Side-chain swaps in a minibinder against TusB

The target was sulfurtransferase complex subunit TusB.

Target sequence: MLHTVNKSVFERNSLQSCLNTIDDSSVILLIEDGVISAAKNTKSSLLADLAAEGRVFALQGDVEARGISSKVADNIKLVDYEGFVDLVVEHGTAVSWV

Starting binder: SRLKRRERRVLKRIVRRAERGSRSTLSLTLRLIIRLPNEIRESGRDYSDAEIIRMFMRLMEENGGNADDFADLQ

Nothing was measured in a laboratory, and every structure and effect described here was a computed prediction.

Round 1. Scoring p.Leu30Met with p.Ile34Met, both in binder helix 2, suggested better binding than the starting design. Met30 kept leucine's contacts with target Tyr81 and Phe84 and added Leu59, while Met34 stayed against target Phe84 and added Ala94. The longer, flexible side chains probably helped by reaching past the target's helix to its strands. The pair became the baseline.

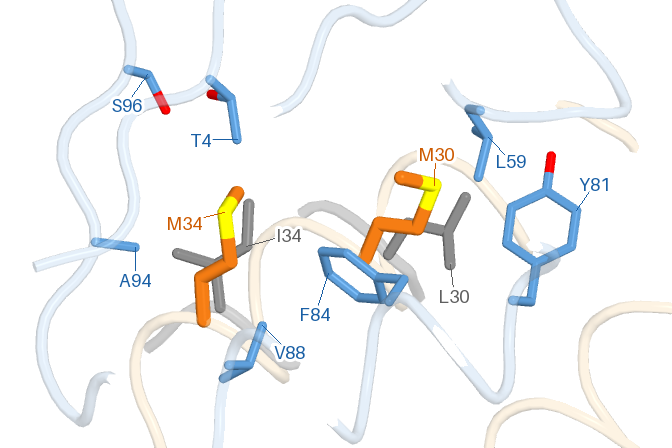
The p.Leu30Met and p.Ile34Met swaps near target Leu59, Tyr81, Phe84 and Ala94, with old side chains gray, new ones orange and target residues blue. The close-ups each come from a single predicted structure, whose polar contacts are dashed; only those that persist from model to model count as bonds in the text.

Round 2. With p.Arg8His, p.Lys12Met and p.Met34Tyr, the predicted grip on the target loosened sharply. In binder helix 1, Arg8 had formed salt bridges to target Asp86 and Glu90, and Lys12 to Asp86. His8 offered a hydrogen bond to Asp86, and Met12 only packing. Tyr34 left target Phe84 for Val88 and a hydrogen bond to Ser96. Removing positive charge opposite an acidic surface was a likely cost, and the variant was dropped.

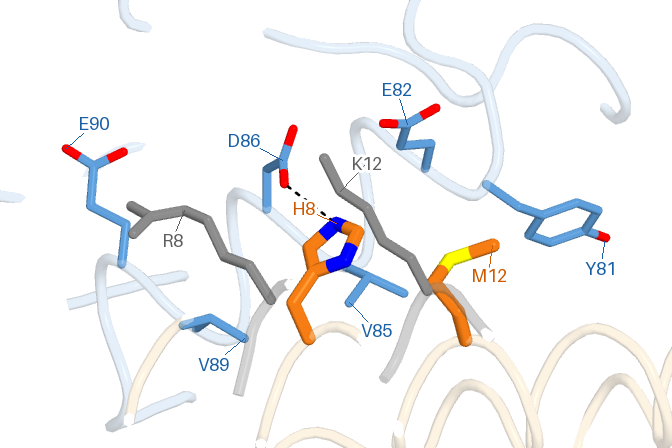
The p.Arg8His and p.Lys12Met swaps beside target Glu82, Asp86 and Glu90.

Round 3. For p.Leu11Ile with p.Ile33Trp, the computed binding call was much weaker than the baseline. Ile11 still met target Val85, and Trp33 added Val85 to isoleucine's contacts with Phe84 and Val88. However, binder Lys4 and Glu7 lost target Val89, and binder Val15 lost Val85. The large ring or the altered branching may have displaced helix 1. Neither swap was kept.

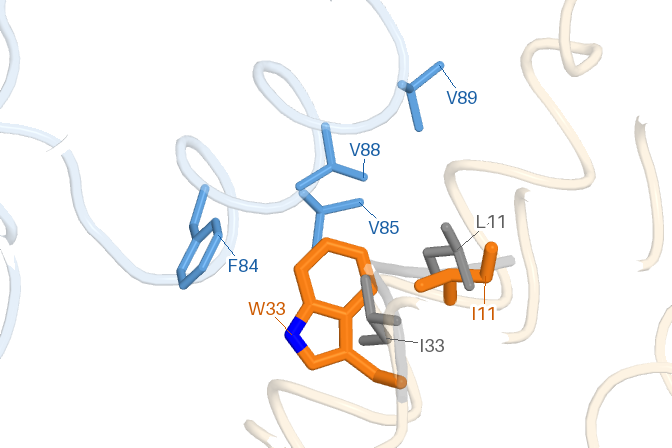
The p.Leu11Ile and p.Ile33Trp swaps near target Phe84, Val85 and Val88.

Round 4. Scoring p.Lys4Arg with p.Leu11Lys suggested poorer binding. Both helix 1 positions kept their target partners, Val89 and Val85 respectively, but binder Arg8 lost its salt bridge to target Glu90. Lys11 brought a charge to a hydrophobic contact, where shedding water would probably be costly. The baseline stood.

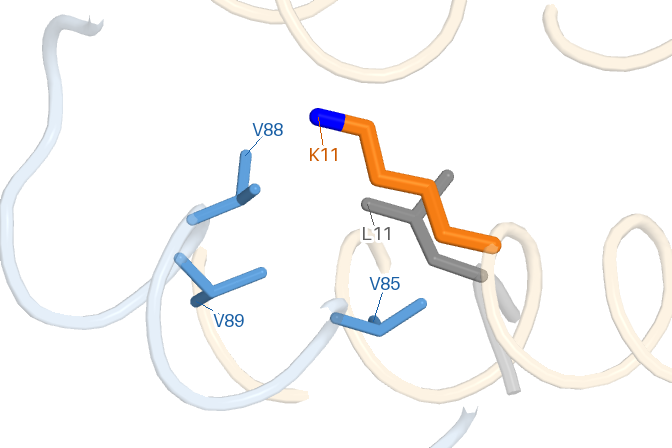
The p.Leu11Lys swap near target Val85, Val88 and Val89.

Round 5. The modelled grip of the p.Glu19Asp, p.Met34Gln and p.Arg41Lys variant loosened. Binder residue 19 still lay against target Tyr81, and residue 41 had no stable partner before or after. Gln34 kept target Phe84 but lost Ala94, and binder Met30 lost target Leu59. A polar amide may have suited this hydrophobic patch poorly. The swaps were discarded.

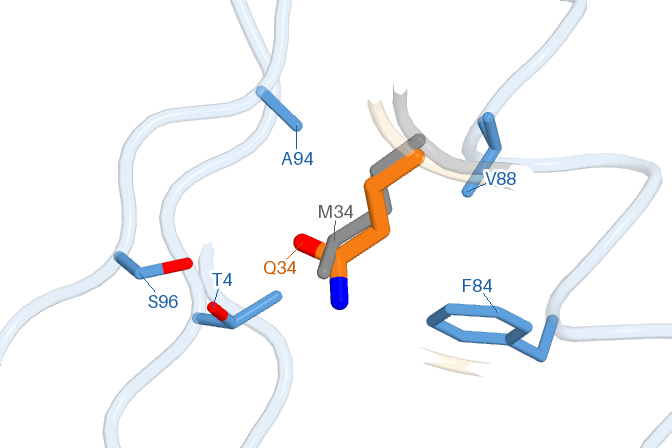
The p.Met34Gln swap near target Thr4, Phe84 and Ala94.

Round 6. The call for p.Glu7Ala, p.Glu19Met and p.Met34Ala was weaker predicted binding than the baseline. Ala7 only grazed target Val89, and Met19 preserved the contact with target Tyr81. Ala34 met target Val88 in place of Phe84 and Ala94, so a methyl group was probably too short to fill methionine's space. The baseline was unchanged.

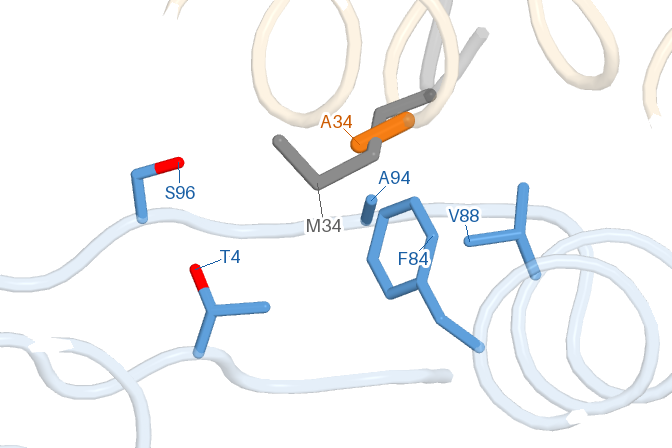
The p.Met34Ala swap near target Phe84, Val88 and Ala94.

Round 7. Scoring p.Leu11Trp with p.Ile33Phe suggested far poorer binding. Trp11 remained on target Val85, Phe33 exchanged target Phe84 for Val85, and binder Pro37 lost target Val88. Two aromatic rings converging on one valine may have fitted less snugly than the smaller aliphatic pair. Both were set aside.

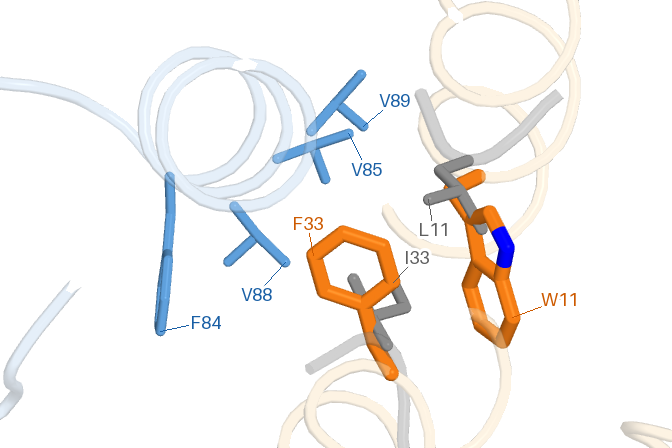
The p.Leu11Trp and p.Ile33Phe swaps near target Phe84, Val85 and Val88.

Round 8. With p.Lys12Gln, p.Met30Gly and p.Ile33Leu, the predicted grip loosened greatly. Gln12 reduced the salt bridge with target Asp86 to a hydrogen bond. Gly30, having no side chain, lost target Leu59 and scarcely reached Tyr81 or Phe84, while Leu33 traded target Val88 for Val85. Lost charge pairing, lost packing and glycine's tendency to destabilize helices could all have contributed. The baseline was retained.

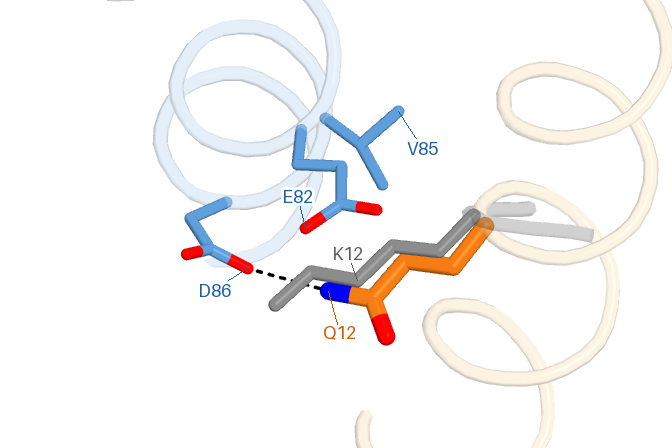
The p.Lys12Gln swap beside target Glu82, Val85 and Asp86.

Round 9. For p.Val15Ile with p.Ser27Arg, the computed binding call improved on the baseline. Ile15, in helix 1, presented a slightly larger hydrophobic group to the same target residues, Tyr81 and Val85. In helix 2, Ser27 had lacked a stable partner, whereas Arg27 formed salt bridges to target Glu32, in a loop, and Asp62, in a helix. Fuller packing and the new charge pairs were both plausible causes. This variant became the baseline.

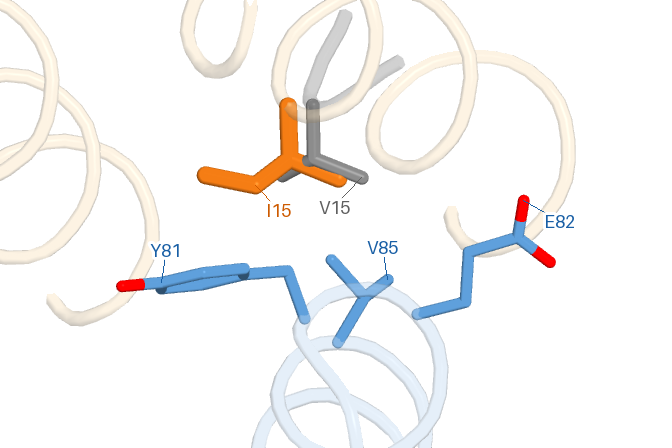
The p.Val15Ile swap near target Tyr81, Glu82 and Val85.

Round 10. Scoring p.Ser22Pro with p.Asp49Ser suggested essentially unchanged binding. These positions, in a binder loop and helix 3 respectively, made no lasting target contact in either form, which probably explained the lack of effect. The swaps were not carried forward.

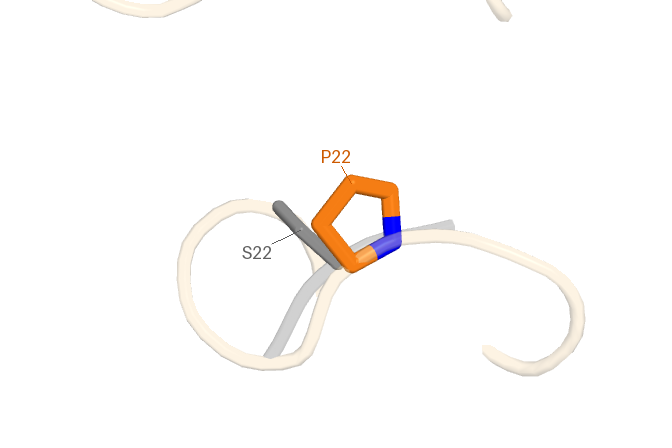
The p.Ser22Pro swap, with no target residue close enough to be drawn.

Round 11. The modelled grip of the p.Glu7Leu, p.Glu19Met and p.Pro37Ala variant tightened. The swapped residues' own contacts did not explain this: Met19 stayed on target Tyr81, while Leu7 and Ala37 only brushed target Val89 and Val88, against which their predecessors had packed. Elsewhere, binder Lys4 gained a salt bridge to target Glu90, Met34 reached target Thr4, and Asn38 met target Thr93. Removing a proline from helix 2 and two negative charges near an acidic surface may have helped the binder settle. All three swaps entered the baseline.

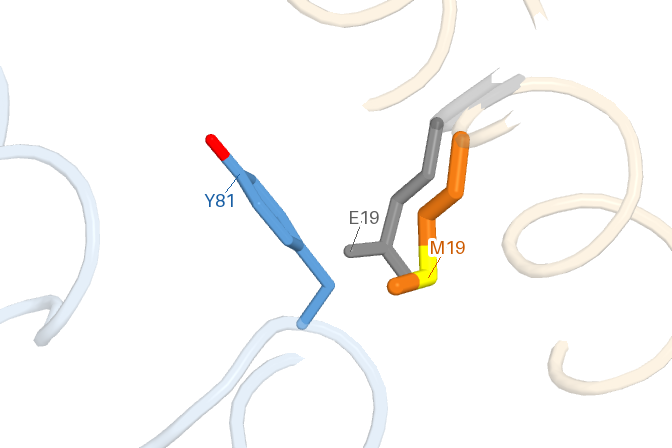
The p.Glu19Met swap beside target Tyr81.

Round 12. The call for p.Leu7Trp, p.Arg8Lys and p.Ile33Leu was weaker predicted binding than the baseline. Trp7 packed against target Val89, and Lys8 preserved the salt bridges to target Asp86 and Glu90. Leu33, however, lost target Phe84 and only skimmed Val85 and Val88, and binder Lys4 lost its bridge to Glu90. Leucine's different branching may have fitted position 33 less well. The variant was dropped.

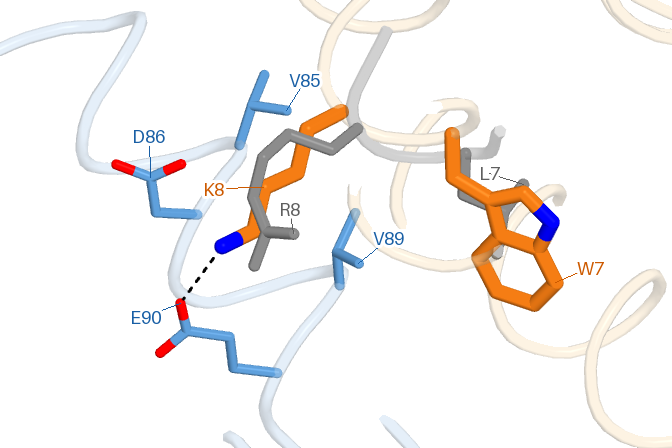
The p.Leu7Trp and p.Arg8Lys swaps near target Asp86, Val89 and Glu90.

Round 13. Scoring p.Arg8Tyr, p.Ile15Leu and p.Met30Ile together suggested much poorer binding. Tyr8 lay against target Asp86 and Val89 but could not replace arginine's salt bridges. Leu15 lost target Val85, and Ile30 lost target Leu59. Each swap gave up an interaction, so the decline could not be assigned to one. None was kept.

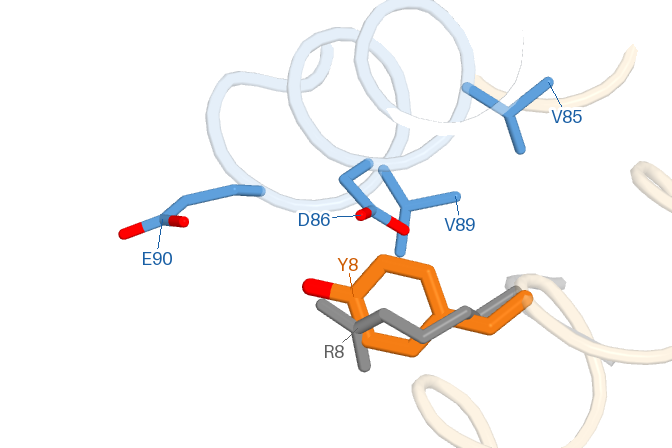
The p.Arg8Tyr swap near target Asp86, Val89 and Glu90.

Round 14. With p.Lys12Phe and p.Met34Gln, the predicted grip loosened. Phe12 packed against target Glu82, Val85 and Asp86 but formed no salt bridge. Gln34 kept target Phe84 and Ala94 and lost Thr4. Setting a nonpolar ring against acids and an amide against a hydrophobic patch was probably a mismatch at both sites. The baseline stood.

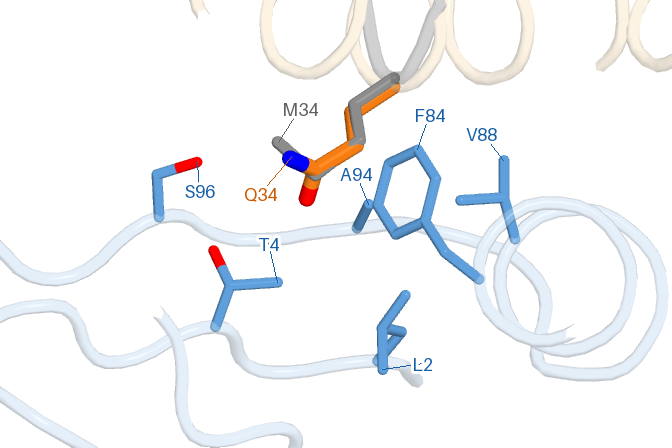
The p.Met34Gln swap near target Thr4, Phe84 and Ala94.

Round 15. For p.Lys4Met with p.Met34Leu, the computed binding call was about level with the baseline. Met4 kept target Val89 but lacked the salt bridge to Glu90, and Leu34 reproduced methionine's contacts with target Thr4, Phe84 and Ala94. Unless the effects cancelled, that bridge was dispensable and leucine was an adequate substitute. The baseline was retained.

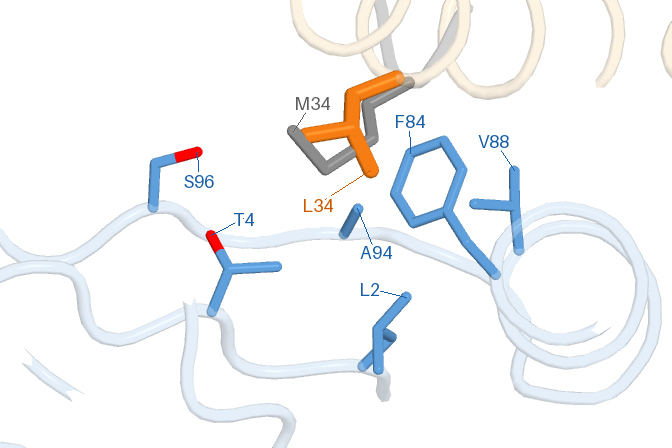
The p.Met34Leu swap near target Thr4, Phe84 and Ala94.

Round 16. Scoring p.Leu11Glu with p.Ile33Leu suggested far poorer binding. The variant could not be placed reliably on the target, so its contacts were unknown. Leu11 had covered target Val85, and Ile33 had covered Phe84 and Val88. A carboxylate at this hydrophobic site, close to the target's own acids, was a plausible cause, although Leu33 may have contributed. Both swaps were discarded.

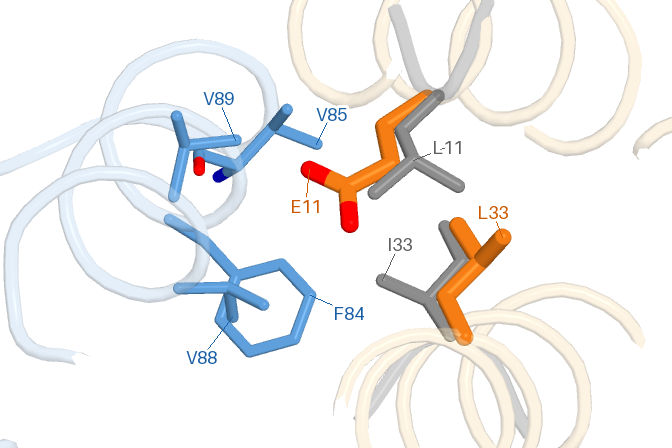
The p.Leu11Glu and p.Ile33Leu swaps, laid onto the baseline's pose, near target Phe84, Val85 and Val88.

Round 17. The modelled grip of the p.Leu7Gln and p.Met30Leu variant loosened. Gln7 lost even the marginal contact with target Val89, and binder Lys4 disengaged from target Val89 and Glu90. Leu30 kept target Tyr81 and Phe84 but missed Leu59, consistent with a benefit from methionine's reach. The baseline was unchanged.

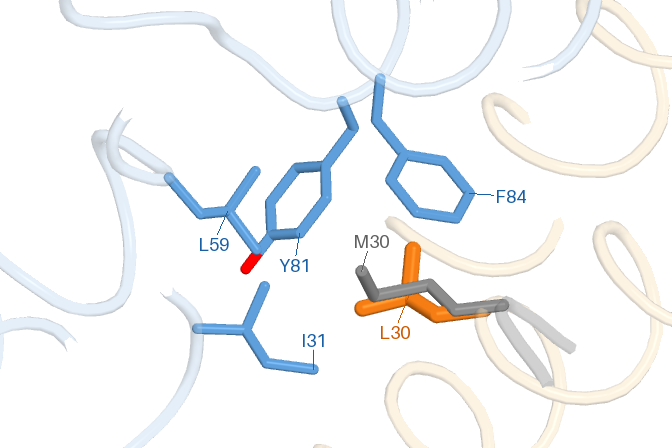
The p.Met30Leu swap near target Leu59, Tyr81 and Phe84.

The best design was the round 11 baseline, carrying p.Glu7Leu, p.Val15Ile, p.Glu19Met, p.Ser27Arg, p.Leu30Met, p.Ile34Met and p.Pro37Ala. It was predicted to bind far better than the starting design, and its interface was modelled with confidence.

Final binder: SRLKRRLRRVLKRIIRRAMRGSRSTLRLTMRLIMRLANEIRESGRDYSDAEIIRMFMRLMEENGGNADDFADLQ

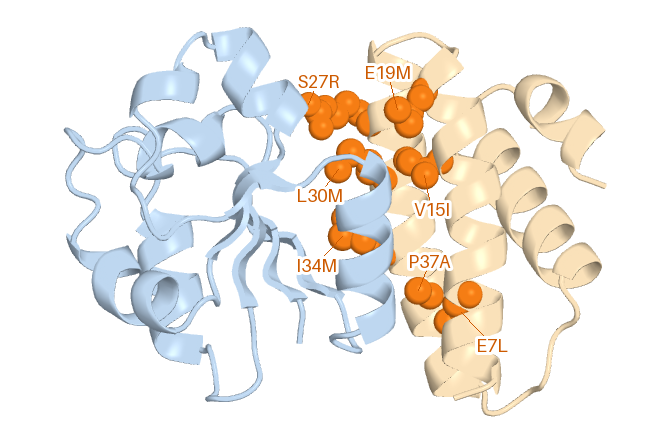
The final complex, with the target pale blue, the binder pale orange and side chains that differ from the start as orange spheres.

Because swaps were always made in groups, preferences at single positions remained inferences. The predictions favored aliphatic side chains from binder helices 1 and 2 over target Tyr81, Phe84, Val85 and Val88. Leu11 and Ile33 appeared especially sensitive, since every variant that changed either fared worse, and Ile15 sat against target Tyr81 and Val85. Methionine was favored at binder position 30, the only residue tried there that reached target Leu59. At position 34, methionine or leucine spanned target Thr4, Phe84 and Ala94.

Around this patch, the predictions favored positive charge: binder Arg8 against target Asp86 and Glu90, Lys12 against Asp86, and Arg27 against Glu32 and Asp62. Binder Arg16 also paired with target Glu82, although it was never varied. The best design had no acids at binder positions 7 and 19 and no proline at 37. The predictions argued against neutral residues at binder positions 8 and 12, charges at 11, aromatic rings at 11, 33 or 34, and tiny or polar residues at 30 and 34.